Editing a two-helix minibinder against FliJ

A tryptophan, with its broad indole ring, marked one end of the site on FliJ, a flagellar protein from Gammaproteobacteria. From there the site ran along two helices, mixing aromatic rings and small alanines with glutamines and arginines. A 63-residue minibinder laid its own two helices against this surface.

The target sequence: MTPATPRLQRIADLQQRARDRAAASLVTARKGVQVAQGQLSELQRYAEEYDARPLAQSVWQIQARRAFAERLSAARQQQQQRIARAERQALQAQLDFQRAHTQAQSLSRAAERQRQQLQHDRDRRQQASDDDRSLGTVVAWAAGG

The starting binder: MTPSEELDELLKEFEEFFQKFLKKLSGSSDPEDVKQMKKVFKAAIKDFKKMAKEVRKEEKKEK

Here is the predicted structure of the unmutated complex.
């Protein structure tokens, strides 16, 4: 029986696991962007609902509505900055995944070429052994004969 | 309802929204981002309270 998994195949397997971890990190980062965008939409909807509210038309009510809208705008601006940071994190995770994916593919191809060469070498040894056995069979047939 | 009473009602509604929004934010966000959003909302609450106080002063002057 041949020895356990060759060293190159073991390294390729380790890199495949690294690629899978990077893929999971990318999914998480992209979900973070989606969640942050949904929270901005919630702030925007609240601001729109507040602006549509029919209030009595005193000067004090008009001033209060404007001041509140300004404070909601500040909160929306803060959330927009959070979204921008989340988008940069997702971009970095995508770049990390692309590097890990390329490295895993390269090692997998190298490991596959090694396996094919080992199989080719085994097939040549088996063919030589089969040729020797056929010669012995012919001799036995002629003697039996 | 007086202008100051309407401002108090608006403040109550804002505080309720703030609590709900912050709860969702804290479950999904970097603690520093949550801290910064708390500062923005607390400043808004402080400004609202100051405005309601000024409106109440003006209501008393008109009597």
């Amino acid at each position: 029986m041949t020895p356990a998994t060759p060293r190159l195949q073991r390294i390729a397997d380790l890199q495949q696991r690294a690629r899978d971890r990077a893929a999971a990190s990318l999914v998480t980062a992209r979900k973070g962007v989606q969640v942050a965008q949904g929270q901005l939409s919630e702030l925007q909807r609240y601001a729109e609902e507040y602006d549509a509210r029919p209030l009595a038309q005193s000067v004090w009510q008009i001033q209060a509505r404007r001041a509140f809208a300004e404070r909601l705008s500040a909160a929306r601006q803060q959330q927009q900055q959070r979204i921008a940071r989340a988008e940069r994190q997702a971009l970095q995770a995508q770049l990390d995944f692309q590097r890990a994916h390329t490295q895993a593919q390269s090692l997998s191809r190298a490991a596959e070429r090694q396996r094919q060469q080992l199989q080719h070498d085994r097939d040549r040894r088996q063919q030589a052994s089969d040729d020797d056995r056929s010669l012995g069979t012919v001799v036995a047939w002629a003697a039996g004969g | 309802m007086t202008p100051s009473e309407e401002l108090d009602e608006l403040l109550k509604e804002f505080e309720e929204f703030f609590q709900k929004f912050l709860k969702k934010l804290s479950g999904s966000s970097d603690p520093e981002d949550v801290k910064q959003m708390k500062k923005v909302f607390k400043a808004a609450i402080k400004d609202f309270k100051k405005m309601a106080k000024e409106v109440r002063k003006e209501e008393k002057k008109e009597k």

At each step a script made one edit to the parent, the best design so far, and the edit was kept only if it came out ahead. All structures and outcomes here are computed predictions, and none has been checked by experiment.

The first step, V55Q, came out ahead in the prediction and became the parent. Val55, on the binder's second helix, had rested against the target's Trp60, whereas the glutamine found no lasting partner. Trp60 instead met the binder's Glu6 and Leu7 and parted from its Glu58. The benefit may have come from removing the valine more than from adding glutamine.

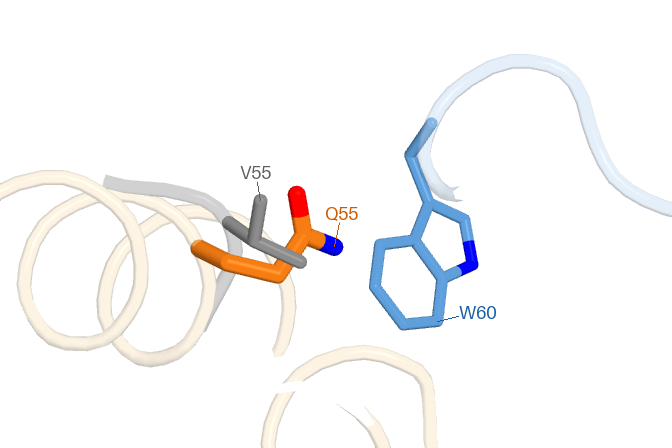
V55Q beside the target's Trp60, with the old side chain in gray, the new one in orange and the target residue in blue. Each close-up shows one of several predicted models, with close polar atoms joined by dashes; some don't hold up in repeat predictions, and the text doesn't count them.

S28K fell behind the parent. Ser28, at the end of the binder's first helix, had hydrogen-bonded to the target's Gln39. With lysine there, the binder could not be placed reliably, which suggests that a long, charged chain was a poor substitute for a compact hydroxyl.

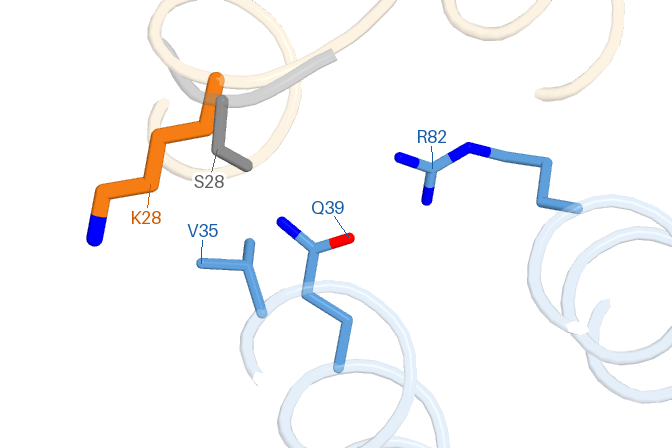
S28K with the target's Val35, Gln39 and Arg82.

The prediction also put D47R behind. Asp47 on the binder's second helix had formed a salt bridge with the target's Arg71, and the edited binder had no convincing placement. Reversing the charge probably turned attraction into repulsion.

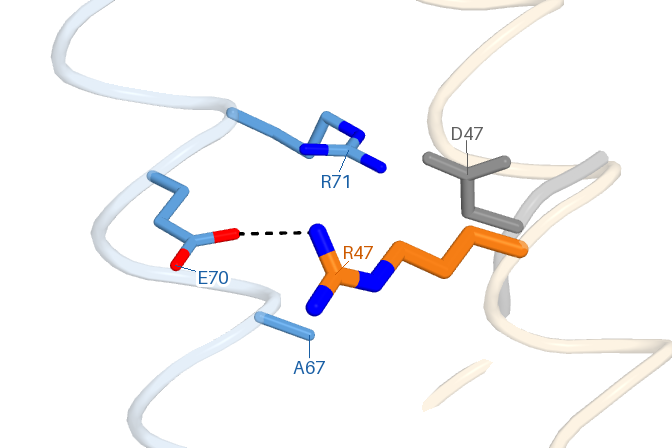
D47R near the target's Ala67, Glu70 and Arg71.

E6Q came out level, so the parent stayed. Early in the first helix, glutamine preserved the glutamate's hydrogen bond to the target's Gln61 but let go of Trp60. A neutral amide apparently served as well as an acid.

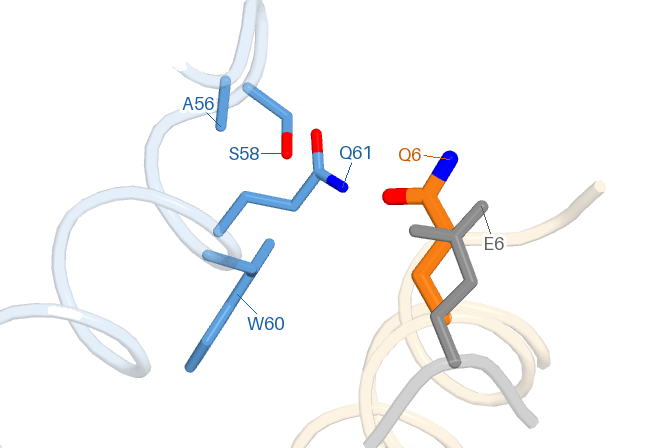
E6Q with the target's Ser58, Trp60 and Gln61.

S29A moved ahead in the prediction and was carried forward. In the binder's loop, Ser29 had hydrogen-bonded to the target's Arg82. Alanine lay against that arginine instead, while the binder's Ser28 took over the hydrogen bond. The design may thus have gained a nonpolar contact without sacrificing a polar one.

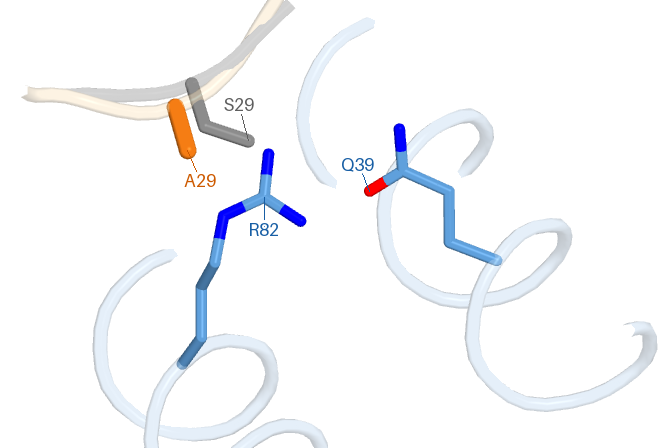
S29A beside the target's Gln39 and Arg82.

With F14Y, the design came out behind. Phe14 on the binder's first helix had touched the target's Tyr46 and Phe68, and tyrosine kept only Phe68. Elsewhere, the binder's Met51 left the target's Ala64, while the binder's Asp47 settled against the target's Arg71. The extra hydroxyl may have been hard to accommodate among the rings.

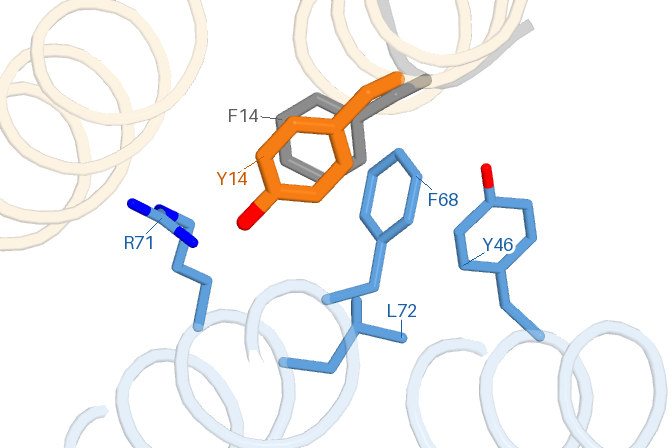
F14Y among the target's Tyr46, Phe68, Arg71 and Leu72.

D47G trailed the parent in the prediction. Glycine gave up the salt bridge to the target's Arg71 and offered nothing stable in return, and it may also have loosened the helix. Together with D47R, this pointed to a role for the acid.

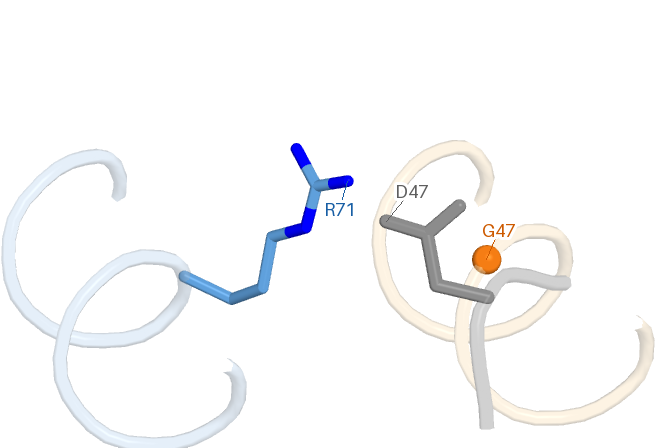
D47G opposite the target's Arg71.

Q36K came out ahead and joined the parent. Gln36 on the binder's second helix had only grazed the target's Gln78, whereas lysine lay against it. That closer fit seems to have outweighed the drawbacks: the new positive charge sat near the target's Arg85, and the binder's Asp33 lost its salt bridge to Arg82.

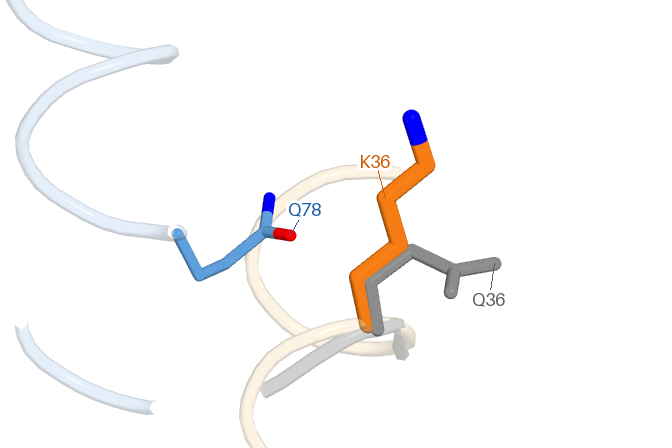
Q36K beside the target's Gln78.

F17I landed far behind. In the middle of the first helix, the binder's Phe17 had spanned the target's Glu42, Leu43 and Tyr46. Isoleucine reached only Tyr46, although the binder's Lys24 now leaned on Glu42. A short, branched side chain probably could not cover the surface that the flat ring had.

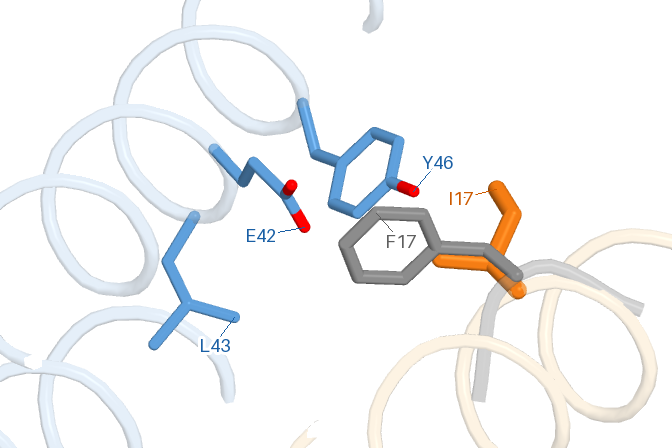
F17I with the target's Glu42, Leu43 and Tyr46.

The next step, S28L, also came out far behind in the prediction. Leucine traded the serine's hydrogen bonds to the target's Gln39 and Arg82 for a nonpolar contact with Val35, and the binder's Met37 picked up the target's Gln79. As with lysine, the likely problem was losing a small side chain suited to its polar neighbours.

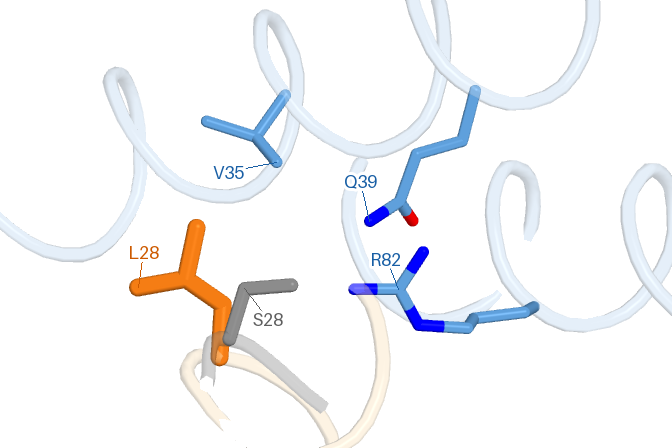
S28L with the target's Val35, Gln39 and Arg82.

F14A finished ahead and became the new parent. Alanine still touched the target's Phe68, as the ring had. Around it, the binder's Phe18 now reached the target's Phe68 and Leu72, and the binder's Ala44 also met Phe68. Removing bulk seemingly let the neighbours close in, a reading that also fits the setback with the larger tyrosine.

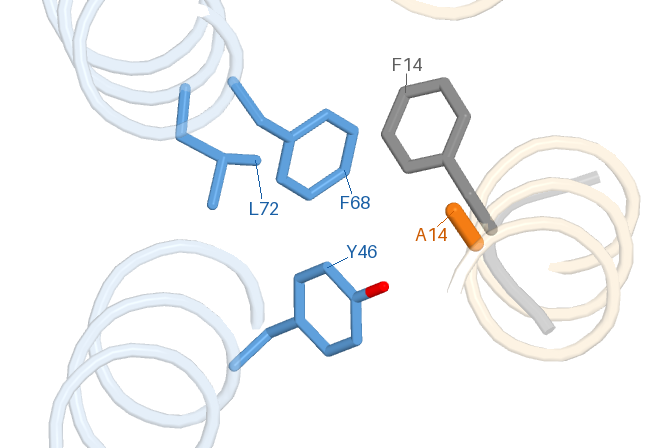
F14A among the target's Tyr46, Phe68 and Leu72.

The prediction placed F21I far behind. The binder's Phe21, a helical turn beyond Phe17, had lain across the target's Gln39 and Leu43, and with isoleucine no dependable arrangement of the complex emerged. Here too, hydrophobicity without the reach of a ring appeared insufficient.

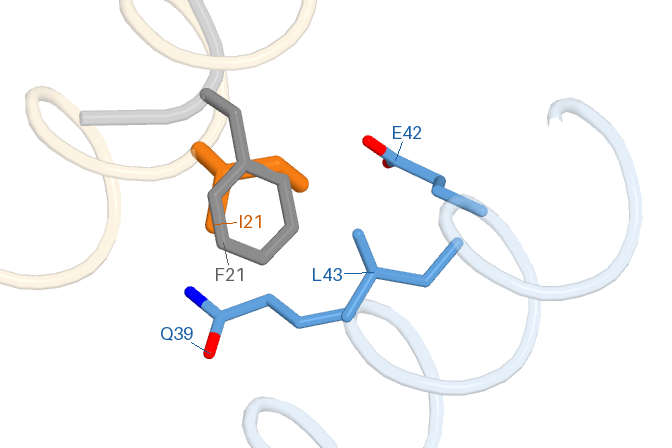
F21I near the target's Gln39, Glu42 and Leu43.

V40I drew level with the parent and was not kept. On the second helix, isoleucine covered the target's Ala74 and Ala75 as valine had, and extended to Gln78, which also gained a hydrogen bond from the binder's Asp33. There was evidently room for another carbon, but the added contacts brought no clear advantage.

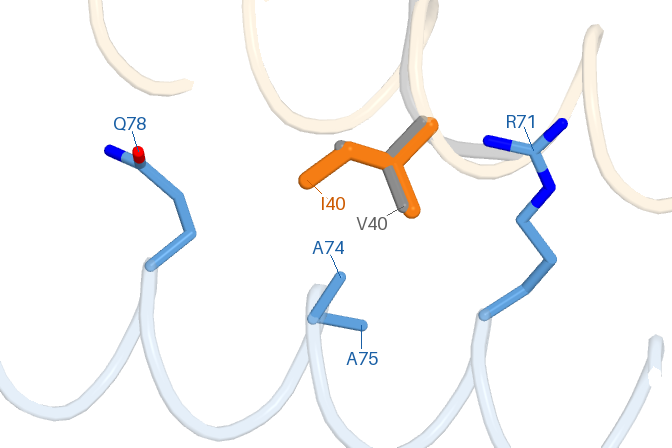
V40I with the target's Ala74, Ala75 and Gln78.

E54K came out neither ahead nor behind, leaving the parent unchanged. Late in the second helix, both glutamate and lysine rested on the target's Trp60. That contact probably depended more on their methylene groups than on the sign of the charge.

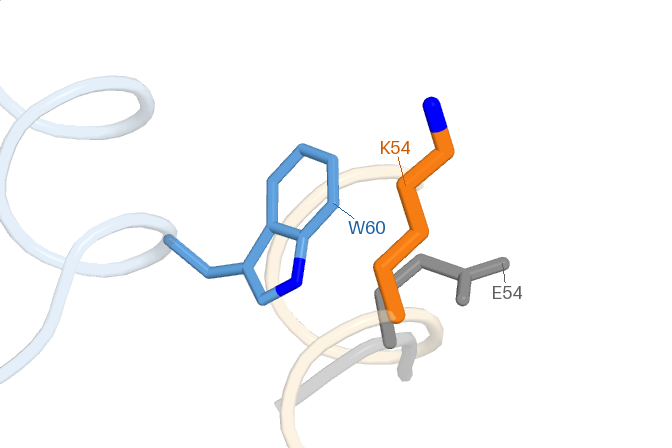
E54K beside the target's Trp60.

Q55A was likewise about even in the prediction, so glutamine stayed. By now the binder's Gln55 touched the target's Trp60 and hydrogen-bonded to Ser58, and alanine retained only Trp60. The binder's Glu58 returned to that ring, while its Phe18 lost the target's Leu72. The hydrogen bond looked dispensable, consistent with the first step having helped by removing valine.

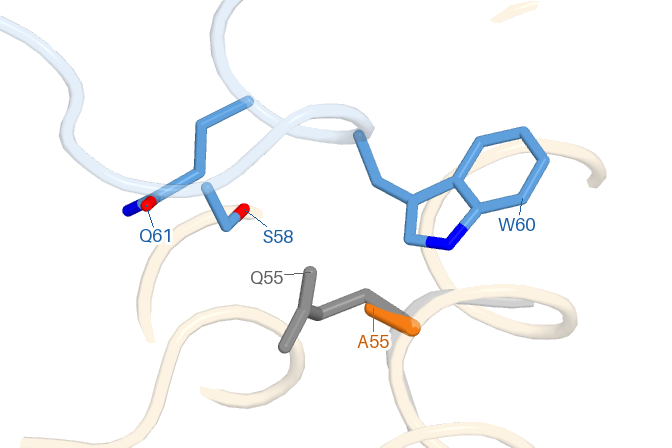
Q55A with the target's Ser58, Trp60 and Gln61.

E13D ended level and was set aside. From the first helix, the shorter acid maintained the salt bridge to the target's Arg53 and added a hydrogen bond to Tyr46, while the binder's Ala43 slipped off the target's Arg71. Either acid seemed adequate.

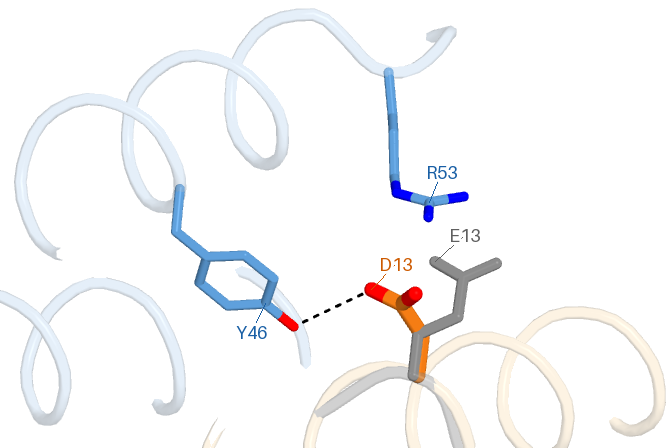
E13D near the target's Tyr46 and Arg53.

A44P dropped far behind in the prediction. Midway along the binder's second helix, Ala44 had nestled against the target's Phe68 and Arg71, and proline kept only the arginine. That arginine lost its salt bridge to the binder's Asp47 and its contact with Ala43, and the binder's Phe18 left the target's Leu72. Proline cannot donate a backbone hydrogen bond, so it probably distorted the helix and displaced its neighbours.

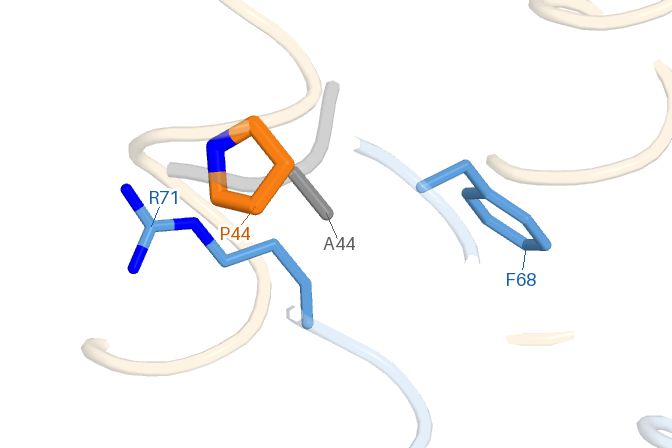
A44P with the target's Phe68 and Arg71.

L10I kept pace with the parent without replacing it. Like leucine, isoleucine sat against the target's Tyr50 and Arg53, suggesting some tolerance for shape at this first-helix position. The binder's Glu6 gained a salt bridge to the target's Arg65, and the binder's Ala43 again lost Arg71.

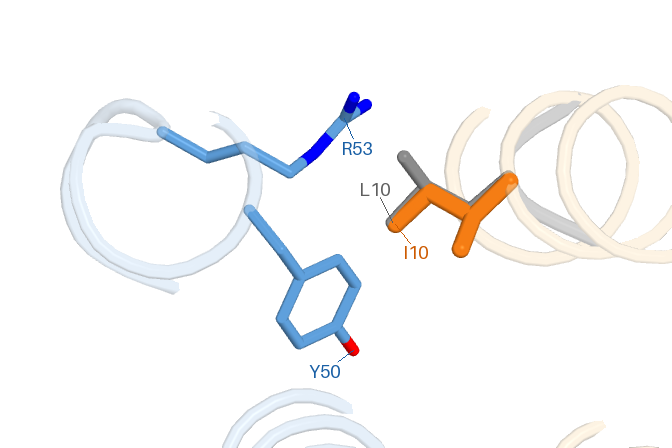
L10I beside the target's Tyr50 and Arg53.

E54D came out behind in the prediction. Aspartate still touched the target's Trp60, but the binder's Gln55 switched its hydrogen bond from Ser58 to Trp60. The binder's Pro3 and Ala43 also lost the target's Gln61 and Arg71, respectively. Since lysine had been tolerated, the shorter reach or weaker helix preference of aspartate was a likelier cause than charge.

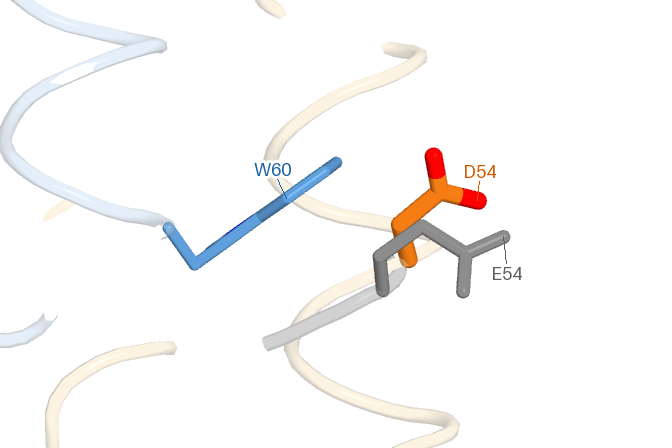
E54D beside the target's Trp60.

The best design overall carried V55Q, S29A, Q36K and F14A. It came out far ahead of the starting binder, with a confidently predicted interface.

The final binder: MTPSEELDELLKEAEEFFQKFLKKLSGSADPEDVKKMKKVFKAAIKDFKKMAKEQRKEEKKEK

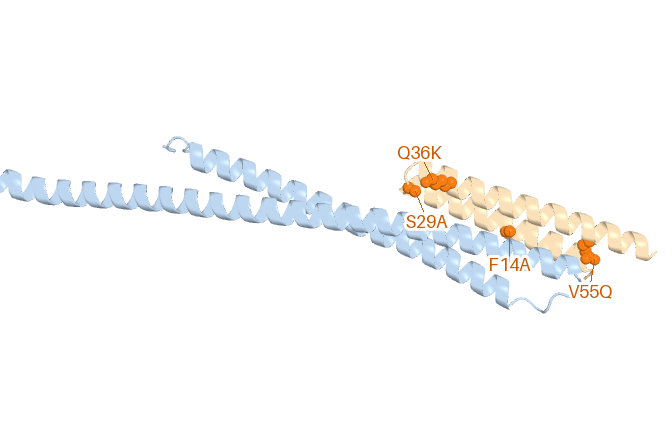
The whole final complex, with the target in pale blue, the binder in pale orange and the side chains that differ from the start as orange spheres.

Against this target, the predictions favored phenylalanine rings at binder positions 17 and 21, over the target's Gln39, Leu43 and Tyr46. They also favored a small hydrogen-bonding serine at 28 for the target's Gln39 and Arg82, and an acid at 47 facing its Arg71. Alanine suited positions 14 and 44 beside the target's Phe68, and 29 beside its Arg82, while lysine at 36 fitted against its Gln78. Near the target's Trp60, the preference was for a long side chain of either charge at 54, and for glutamine or alanine at 55. Binder positions 6, 10, 13 and 40 tolerated conservative swaps. By these predictions, the things to avoid were isoleucine at 17 or 21, bulk at 28 and proline at 44, along with an aromatic ring at 14, losing the acid at 47 and shortening 54 to aspartate.